Researcher: The target is the molybdopterin synthase sulfur carrier subunit from Alphaproteobacteria: MVAVTLWSSLTRFTDGAREVEVQADTVGGVLDGLVADYPGLKPILDSGVSVVVDGEVAPNRHAPVPEGAEVYLMQRLKGG

The starting binder is an antibody Fv: VH: EVQLVESGAEVKKPGSSVKVSCMASGGSVSDLDFSWVRQAPGQGLEWMGGIYPMLGYKNYAQKFQGRVTITADASTSTVYMELSSLRSEDTAVYYCARIDYDDDSKKGGEFMDVWGQGTTVTVSS VL: QSALTQPASLSGSPGQSITISCSGSSSNFRGRNGVSWYQQHPGKAPKLIIYDNSKRASGVSDRLSGSKSGTTASLTISGLQAEDEADYYCSSIASSNEDVFGGGTKLTVL

Computed backbone of the complex, before any changes:
Amino acid sequence: MVAVTLWSSLTRFTDGAREVEVQADTVGGVLDGLVADYPGLKPILDSGVSVVVDGEVAPNRHAPVPEGAEVYLMQRLKGG
Amino acid sequence: EVQLVESGAEVKKPGSSVKVSCMASGGSVSDLDFSWVRQAPGQGLEWMGGIYPMLGYKNYAQKFQGRVTITADASTSTVYMELSSLRSEDTAVYYCARIDYDDDSKKGGEFMDVWGQGTTVTVSS
Amino acid sequence: QSALTQPASLSGSPGQSITISCSGSSSNFRGRNGVSWYQQHPGKAPKLIIYDNSKRASGVSDRLSGSKSGTTASLTISGLQAEDEADYYCSSIASSNEDVFGGGTKLTVL
């Protein structure tokens, strides 16, 4: 299980939770697990987000997520 | 301090459209999230929809889906709500409100903490 | 429609305490989504008074308090004063796509 930290405006999609747990070992698995548990996130995540694993922005969906990693989502900046 | 100022009262004919504006000061609309809520005379508050500019996301109450459009214009710091195919039961005061979030890092929640003064829309033949 | 049920009206005398209930179902009081309360004086915009079930908005008197237990949220106003005479609405998120308001309670201070 990996704890994923979400930014505040996503909480309407996660029943008010800022941290959620998913079972995954890759960035793609984290995103898929979030959508499986919280389907309302799909349009947001499909539009593109950054996933940060232990302080580093993951380059793609295949990036590994080790056990005990700190994982959080960041909004991508548009136009700026 | 965020403040919201709405456009002036409107009188409309049935079948037409109305577009209410909500100008935000004290912040950029691209960094703020908004709801539109209406209140018919003598009635309660009715949520119409919201816009989340940084998410690129909008949601509309099912009752208004297909008739309501909410947009934001960062260059004028203004949010708009357009309601089409107006009927007499659309006579109401229309409020914009800023959505804000609980600071608690372990819990989330959203609420409407800053409200515009309301725009009266009257639909009459 | 995800209705939150409030009494249509309540009254109290100055100095009394009064409690306004807001009853939902498990489907429209979901998860950790908090209940908010709004006060509306005649001819004015609504004003946030309570968020996240029990937290007071900035500048709101400590005479106002909120709580939630099960599928019922409560707003309590102690030491009623004339300025407390208003309409009160509870609100919560019913789904990712819909917010919901209670029907409102007209509070009269006699």
């Amino acid at each position: 299980m990996v704890a994923v930290t979400l930014w505040s405006s996503l909480t309407r999609f996660t029943d008010g939770a800022r941290e959620v747990e998913v079972q995954a070992d890759t960035v793609g698995g984290v995103l898929d697990g979030l959508v499986a548990d919280y389907p309302g996130l799909k349009p947001i995540l499909d539009s593109g987000v950054s996933v940060v694993v232990d302080g580093e922005v993951a380059p793609n969906r295949h990036a590994p997520v080790p056990e005990g990693a700190e994982v959080y989502l960041m909004q991508r900046l548009k136009g700026g | 301090e965020v403040q919201l100022v709405e456009s002036g009262a409107e009188v409309k004919k049935p079948g037409s459209s109305v577009k209410v504006s909500c100008m935000a000061s004290g912040g950029s609309v691209s960094d703020l999230d908004f709801s539109w809520v209406r209140q018919a005379p003598g009635q309660g508050l009715e949520w119409m929809g919201g816009i989340y500019p940084m998410l690129g996301y909008k949601n509309y109450a099912q009752k208004f889906q297909g008739r309501v459009t909410i947009t934001a214009d960062a260059s004028t710091s203004t949010v708009y709500m357009e309601l089409s195919s107006l009927r007499s039961e659309d006579t109401a005061v229309y409020y914009c409100a800023r959505i804000d979030y609980d600071d608690d890092s372990k819990k989330g929640g959203e609420f409407m903490d800053v409200w515009g003064q309301g725009t009266t829309v009257t639909v009459s033949s | 429609q995800s209705a939150l049920t409030q009494p249509a009206s309540l009254s109290g005398s100055p100095g009394q305490s009064i409690t306004i209930s807001c009853s939902g179902s498990s489907s429209n009081f979901r998860g950790r989504n908090g209940v908010s309360w709004y006060q509306q004086h005649p001819g004015k915009a609504p004003k946030l008074i309570i968020y996240d079930n029990s937290k007071r908005a900035s500048g709101v008197s400590d005479r106002l308090s909120g709580s939630k237990s099960g599928t019922t949220a409560s707003l309590t106003i102690s030491g009623l004063q004339a300025e407390d005479e208003a309409d009160y609405y509870c609100s919560s998120i019913a789904s990712s796509n819909e917010d919901v308001f209670g029907g409102g309670t007209k509070l009269t201070v006699l």

Where do they meet?

Modeller: Mainly at a target helix running from Ser8 to Phe13 and the following loop, Asp15 to Arg18. Target residues have no prefix, while H: and L: mark the antibody's heavy and light chains, each numbered sequentially. Arg12 is central, forming salt bridges with H:Glu110 and L:Asp99 and a hydrogen bond with H:Tyr52. All structures and binding changes here are computed, not measured.

Researcher: What happens in the first trial, L:R32K?

Modeller: L:Arg32, in CDR-L1, lies against Gly16 and shares a backbone hydrogen bond with Asp15. The edit is predicted to be neutral, so the starting design stays. Lysine keeps both contacts, probably because the bond needs only main-chain atoms and the side chain remains long and positive.

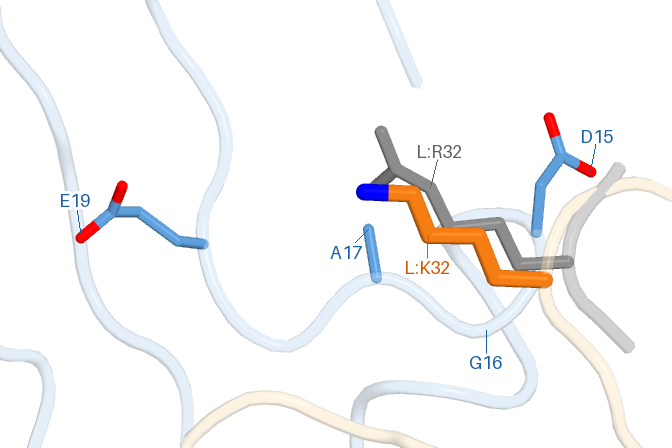
L:R32K beside Asp15, Gly16, Ala17 and Glu19, with the old side chain gray, the new one orange and target residues blue. Each close-up shows one of several predicted models, with close polar atoms joined by dashes; some don't hold up in repeat predictions, and the text doesn't count them.

Researcher: And H:Y101N + L:S95Y?

Modeller: H:Tyr101, in CDR-H3, rests on Ser8 and Ser9, while L:Ser95, in CDR-L3, grazes Arg12. The pair comes out behind in the prediction. Neither new residue can be placed reliably. Asparagine may cover the helix less well than a ring, but the added light-chain bulk could also be responsible.

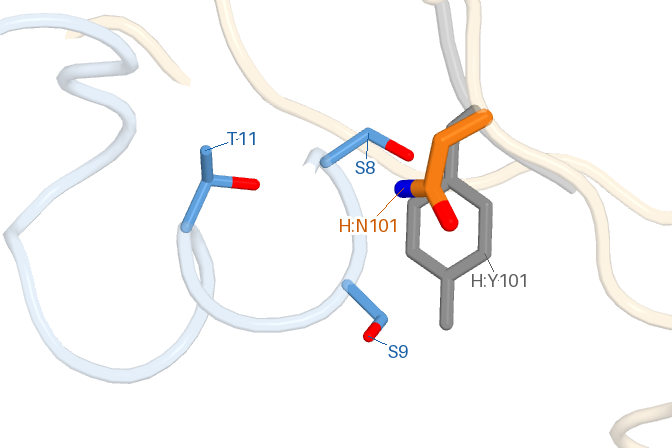
H:Y101N with target Ser8, Ser9 and Thr11.

Researcher: What about H:Y101W + H:G108Y?

Modeller: This changes the same tyrosine along with H:Gly108, also in CDR-H3, whose backbone hydrogen-bonds to that of Gly16. Predicted binding is far weaker. The new geometry is uncertain, though two enlarged residues could crowd the loop where it approaches the target.

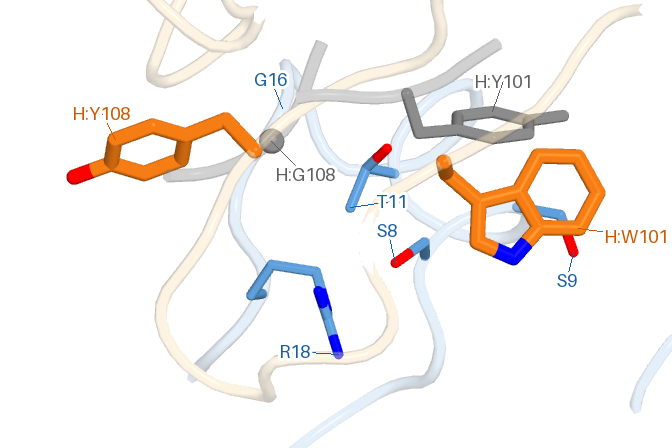
H:Y101W + H:G108Y with target Ser8, Ser9, Thr11, Gly16 and Arg18.

Researcher: How does H:G108F fare alone?

Modeller: Only the glycine bonded to Gly16 changes, and the calculation strongly disfavors it. There is no dependable structure, but this time the loss belongs to one position. I infer that a large ring does not fit where the two backbones come so close.

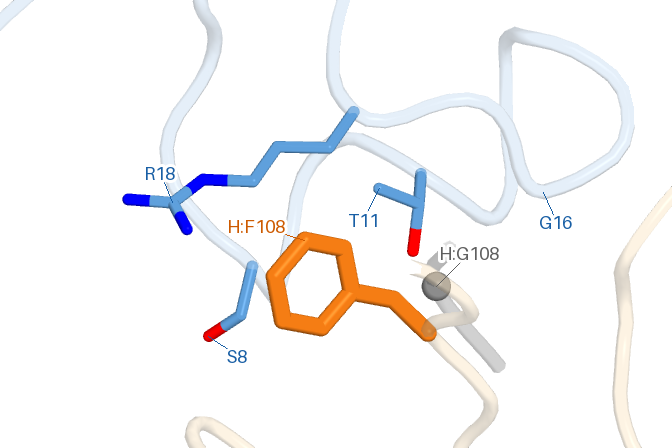
H:G108F with target Ser8, Thr11, Gly16 and Arg18.

Researcher: What does H:Y101I + L:R30K do?

Modeller: It replaces the ring over Ser8 and Ser9, and the CDR-L1 arginine that forms a salt bridge with Asp15. This is expected to be a much weaker binder, with its contacts unresolved. Branched isoleucine may substitute poorly for a flat ring, and lysine keeps the charge but has less reach than arginine.

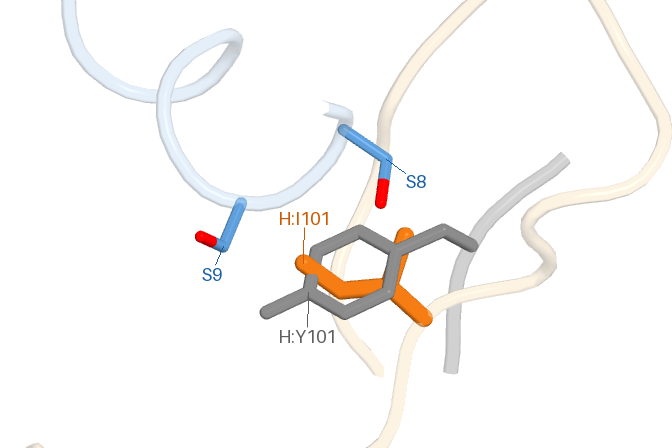
H:Y101I with target Ser8 and Ser9.

Researcher: And proline, in H:G108P?

Modeller: Again the starting contact is glycine's backbone bond to Gly16. Predicted binding is about the same, and the edit is not kept. Proline gives up that bond but nestles against Thr11 and Arg18. Elsewhere, H:Asp103 gains hydrogen bonds to Ser8 and Arg18, while L:Asn33 loses its backbone bond to Asp15. The compact ring seems to fit, with gains and losses roughly cancelling.

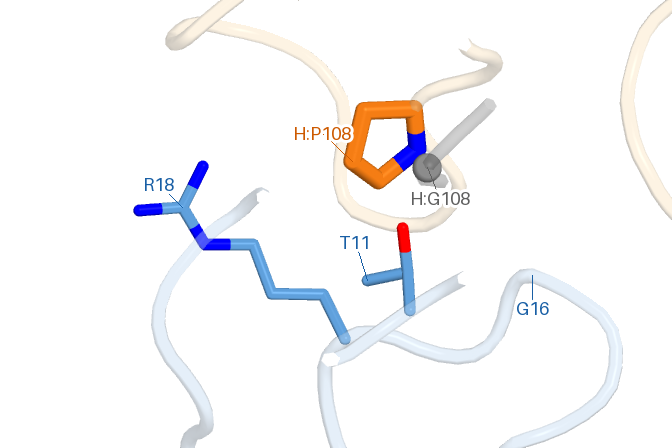
H:G108P with target Thr11, Gly16 and Arg18.

Researcher: What comes of H:N59F + H:G108D?

Modeller: H:Asn59, in CDR-H2, only brushes Arg12, and the glycine holds Gly16. The design comes out far behind in the prediction, with no trustworthy arrangement to inspect. Disturbing the glycine's close approach is a plausible cause, although the phenylalanine may contribute.

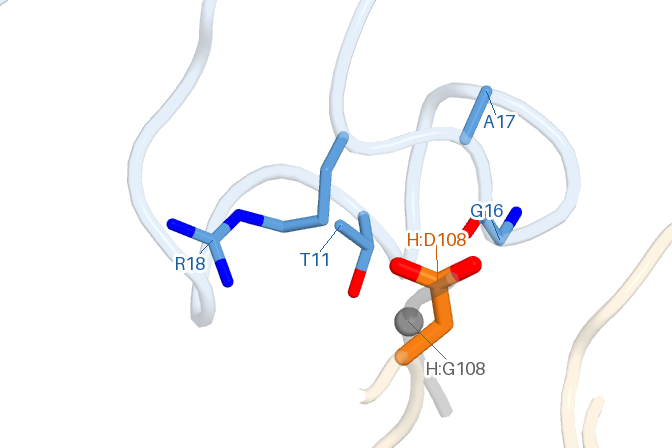
H:G108D with target Thr11, Gly16, Ala17 and Arg18.

Researcher: How about H:L55Y + H:Y101E?

Modeller: H:Leu55, in CDR-H2, sits against the hydrophobic Trp7 and Ile44, while H:Tyr101 covers the two serines. The combination is predicted to be strongly deleterious. Where the replacements settle is unclear. Tyrosine could be too large or polar for leucine's patch, and glutamate puts a charge where a ring provided packing.

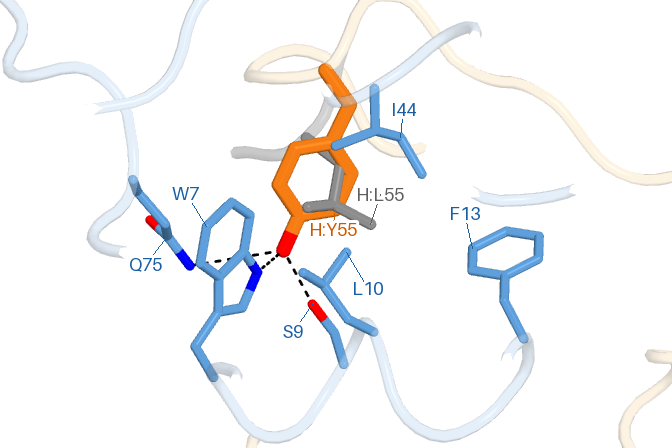
H:L55Y with target Trp7, Ser9, Leu10, Phe13, Ile44 and Gln75.

Researcher: And H:Y101A + L:E98S?

Modeller: Alongside the tyrosine on Ser8 and Ser9, this changes a CDR-L3 glutamate at the fringe of Arg12. Predicted binding is weaker. No reliable contacts emerge, but alanine removes most of the packing surface and serine removes a negative charge near the arginine. Either might matter.

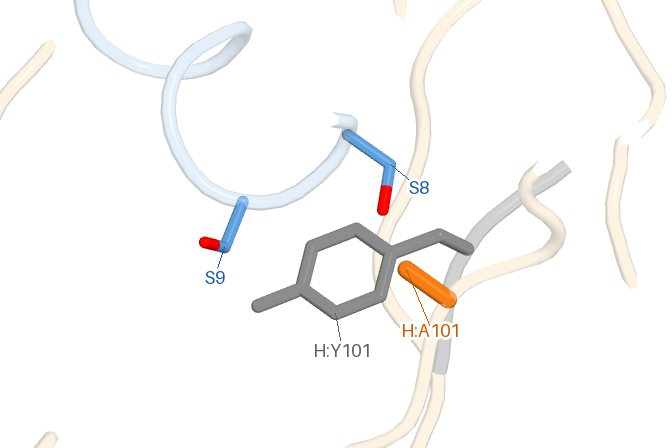
H:Y101A with target Ser8 and Ser9.

Researcher: What of H:Y101E + H:K107D?

Modeller: H:Lys107, in CDR-H3, makes only glancing contact with Gly16 and Arg18, and the tyrosine again starts on the serines. The calculation heavily disfavors this pair and leaves its placement uncertain. Besides losing the ring, an already acidic loop becomes more negative, which might alter its shape.

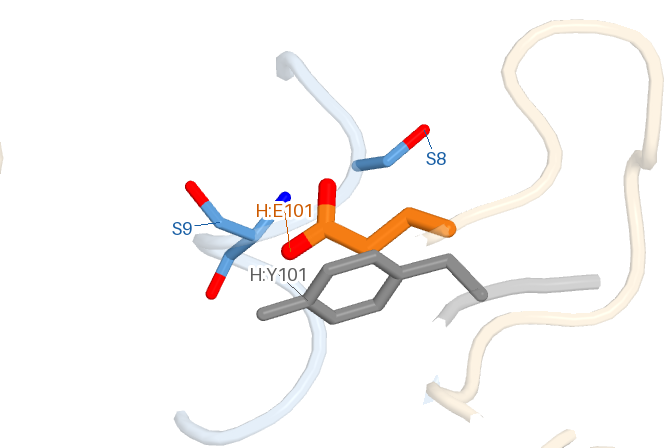
H:Y101E with target Ser8 and Ser9.

Researcher: What happens with H:G108R + L:R32N?

Modeller: Both original residues bond to the target loop's backbone, the glycine at Gly16 and the arginine at Asp15. The result is expected to be a weaker binder. Its structure is too uncertain to say why, though a long side chain at H:108 could meet the crowding suspected for phenylalanine.

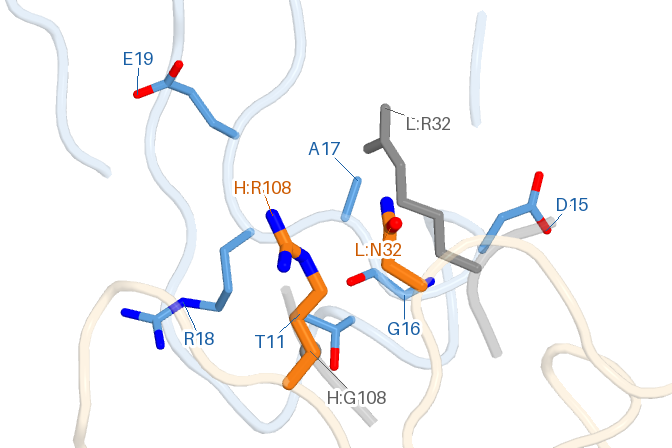
H:G108R + L:R32N with target Thr11 and Asp15 through Glu19.

Researcher: And H:Y52E + H:N59F, both in CDR-H2?

Modeller: H:Tyr52 lies against Arg12 and hydrogen-bonds to it, whereas H:Asn59 hardly reaches it. This comes out behind in the prediction, so the start is still the best design so far. The glutamate bonds to Ser9 instead of Arg12, the phenylalanine meets Arg12, and L:Asn97 gains contact with Phe13. However, H:Met54 loses its packing with Gln75, H:Leu55 leaves Ile44, and L:Asn33 loses its bond to Asp15. The gains apparently fail to cover those losses, and an acid placed near arginine need not pair with it.

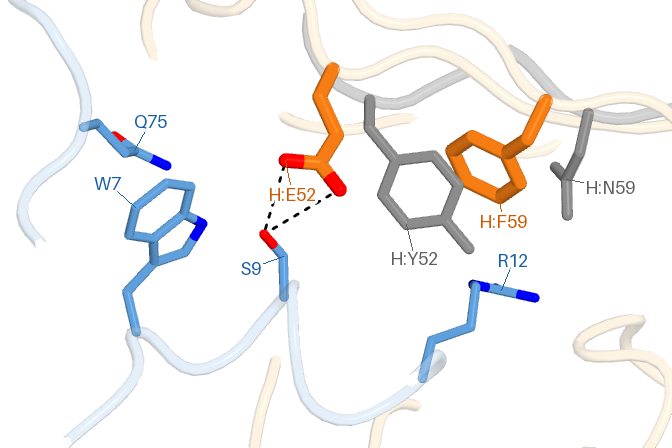
H:Y52E + H:N59F with target Trp7, Ser9, Arg12 and Gln75.

Researcher: What does H:K107W do by itself?

Modeller: It replaces the lysine that skims Gly16 and Arg18. The edit is predicted to be beneficial and gives the new best design so far. Tryptophan touches those residues just as lightly, so its own contacts do not explain the gain. Nearby, H:Asp103 gains a hydrogen bond to Ser8, and both it and H:Ser105 gain backbone hydrogen bonds to Arg18, although L:Asn33 loses its bond to Asp15. The benefit may be indirect, through how CDR-H3 settles.

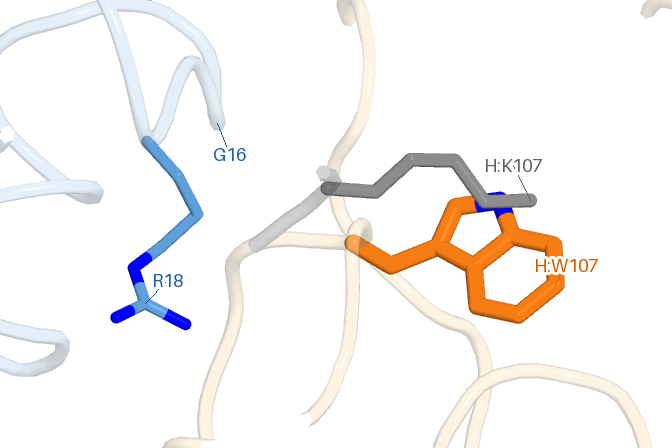
H:K107W with target Gly16 and Arg18.

Researcher: With that carried forward, what about H:S28N + L:N33F?

Modeller: H:Ser28, in CDR-H1, has no lasting target contact. L:Asn33, in CDR-L1, now only grazes Thr11, Asp15 and Gly16. The calculation favors the pair, and both edits are kept. Phenylalanine packs against those residues and Arg12, while H:Asn28 still makes no steady contact. The ring probably fills space where the helix meets the loop, though its effect is not isolated.

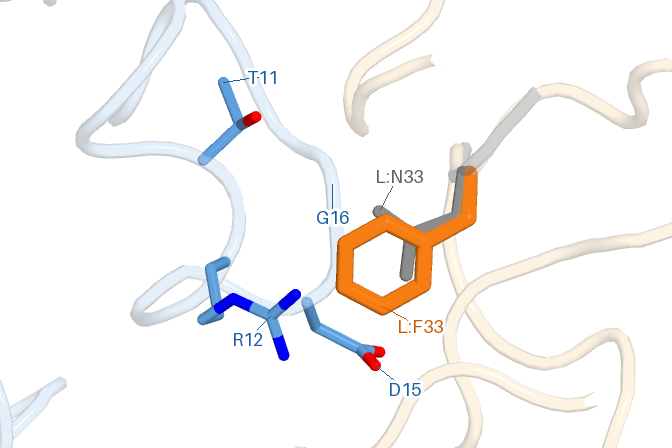
L:N33F with target Thr11, Arg12, Asp15 and Gly16.

Researcher: How does H:G108D + L:R30E fare on that background?

Modeller: The glycine still bonds to Gly16, while L:Arg30 is now only in marginal contact with Asp15. Predicted binding is far weaker than for the best design so far, and neither edit stays. Aspartate presses against Thr11, Gly16 and Arg18 without the backbone bond or a salt bridge. H:Gly109 loses a backbone bond to Thr11, though L:Ser96 regains one to Arg12. L:Glu30 has no stable contact and may be repelled by Asp15. Extra packing at H:108 seems insufficient to offset these changes.

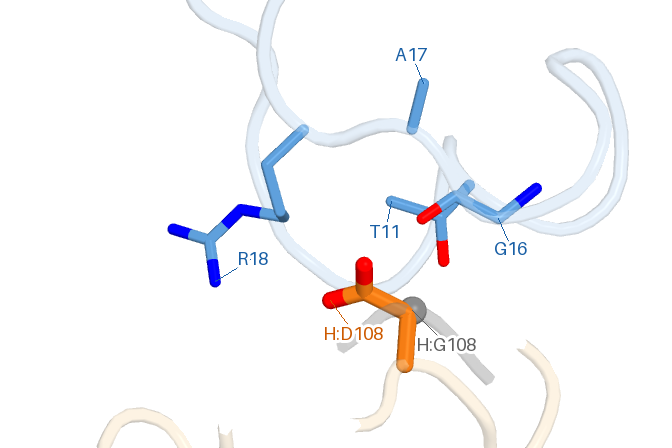
H:G108D beside target Thr11, Gly16, Ala17 and Arg18.

Researcher: And H:D100E + L:S96P?

Modeller: In the best design so far, neither H:Asp100 in CDR-H3 nor L:Ser96 in CDR-L3 touches the target consistently. This pair comes out ahead in the prediction and is kept. Proline makes a backbone hydrogen bond to Arg12 and rests on Phe13, as serine did in the starting design, and H:Tyr57 gains packing against Arg12. Proline may hold CDR-L3 in a suitable shape. H:Glu100 finds no steady target partner, but could contribute indirectly.

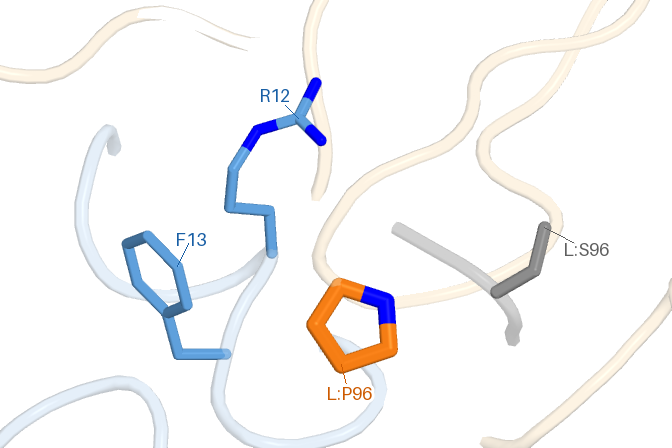
L:S96P with target Arg12 and Phe13, the previous binder superimposed on the new pose.

Researcher: Which design is best overall?

Modeller: The one carrying H:S28N + H:D100E + H:K107W + L:N33F + L:S96P. It is expected to be a much stronger binder than the start, and its interface is predicted with confidence.

Its sequence is: VH: EVQLVESGAEVKKPGSSVKVSCMASGGNVSDLDFSWVRQAPGQGLEWMGGIYPMLGYKNYAQKFQGRVTITADASTSTVYMELSSLRSEDTAVYYCARIEYDDDSKWGGEFMDVWGQGTTVTVSS VL: QSALTQPASLSGSPGQSITISCSGSSSNFRGRFGVSWYQQHPGKAPKLIIYDNSKRASGVSDRLSGSKSGTTASLTISGLQAEDEADYYCSSIASPNEDVFGGGTKLTVL

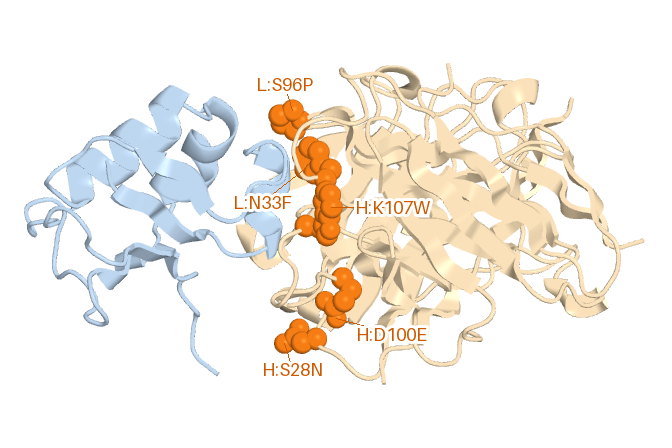
The whole final complex, with the target pale blue, the binder pale orange and side chains that differ from the start as orange spheres.

Researcher: What does this target want from a binder?

Modeller: The predictions favor surrounding Arg12 with acids at H:110 and L:99, tyrosines at H:52 and H:57, and nonpolar packing from L:Ile93. The favored design adds an aromatic ring at L:33 and proline at L:96, each introduced with a partner edit. It retains hydrophobic H:Leu55 against Trp7 and Ile44, and positive L:Arg30 opposite Asp15. At L:32, arginine or lysine serves.

In CDR-H3, the predictions favor tryptophan at H:107, with neighboring residues hydrogen-bonding to Ser8 and Arg18, and glycine at H:108, where proline is tolerated. They argue against bulky or charged residues at H:108, though only phenylalanine shows that cost alone. Tyrosine looks worth keeping at H:101, since every design replacing it falls behind, always alongside another edit. With the same caution, the predictions disfavor acids at H:52 and L:30, and tyrosine at H:55.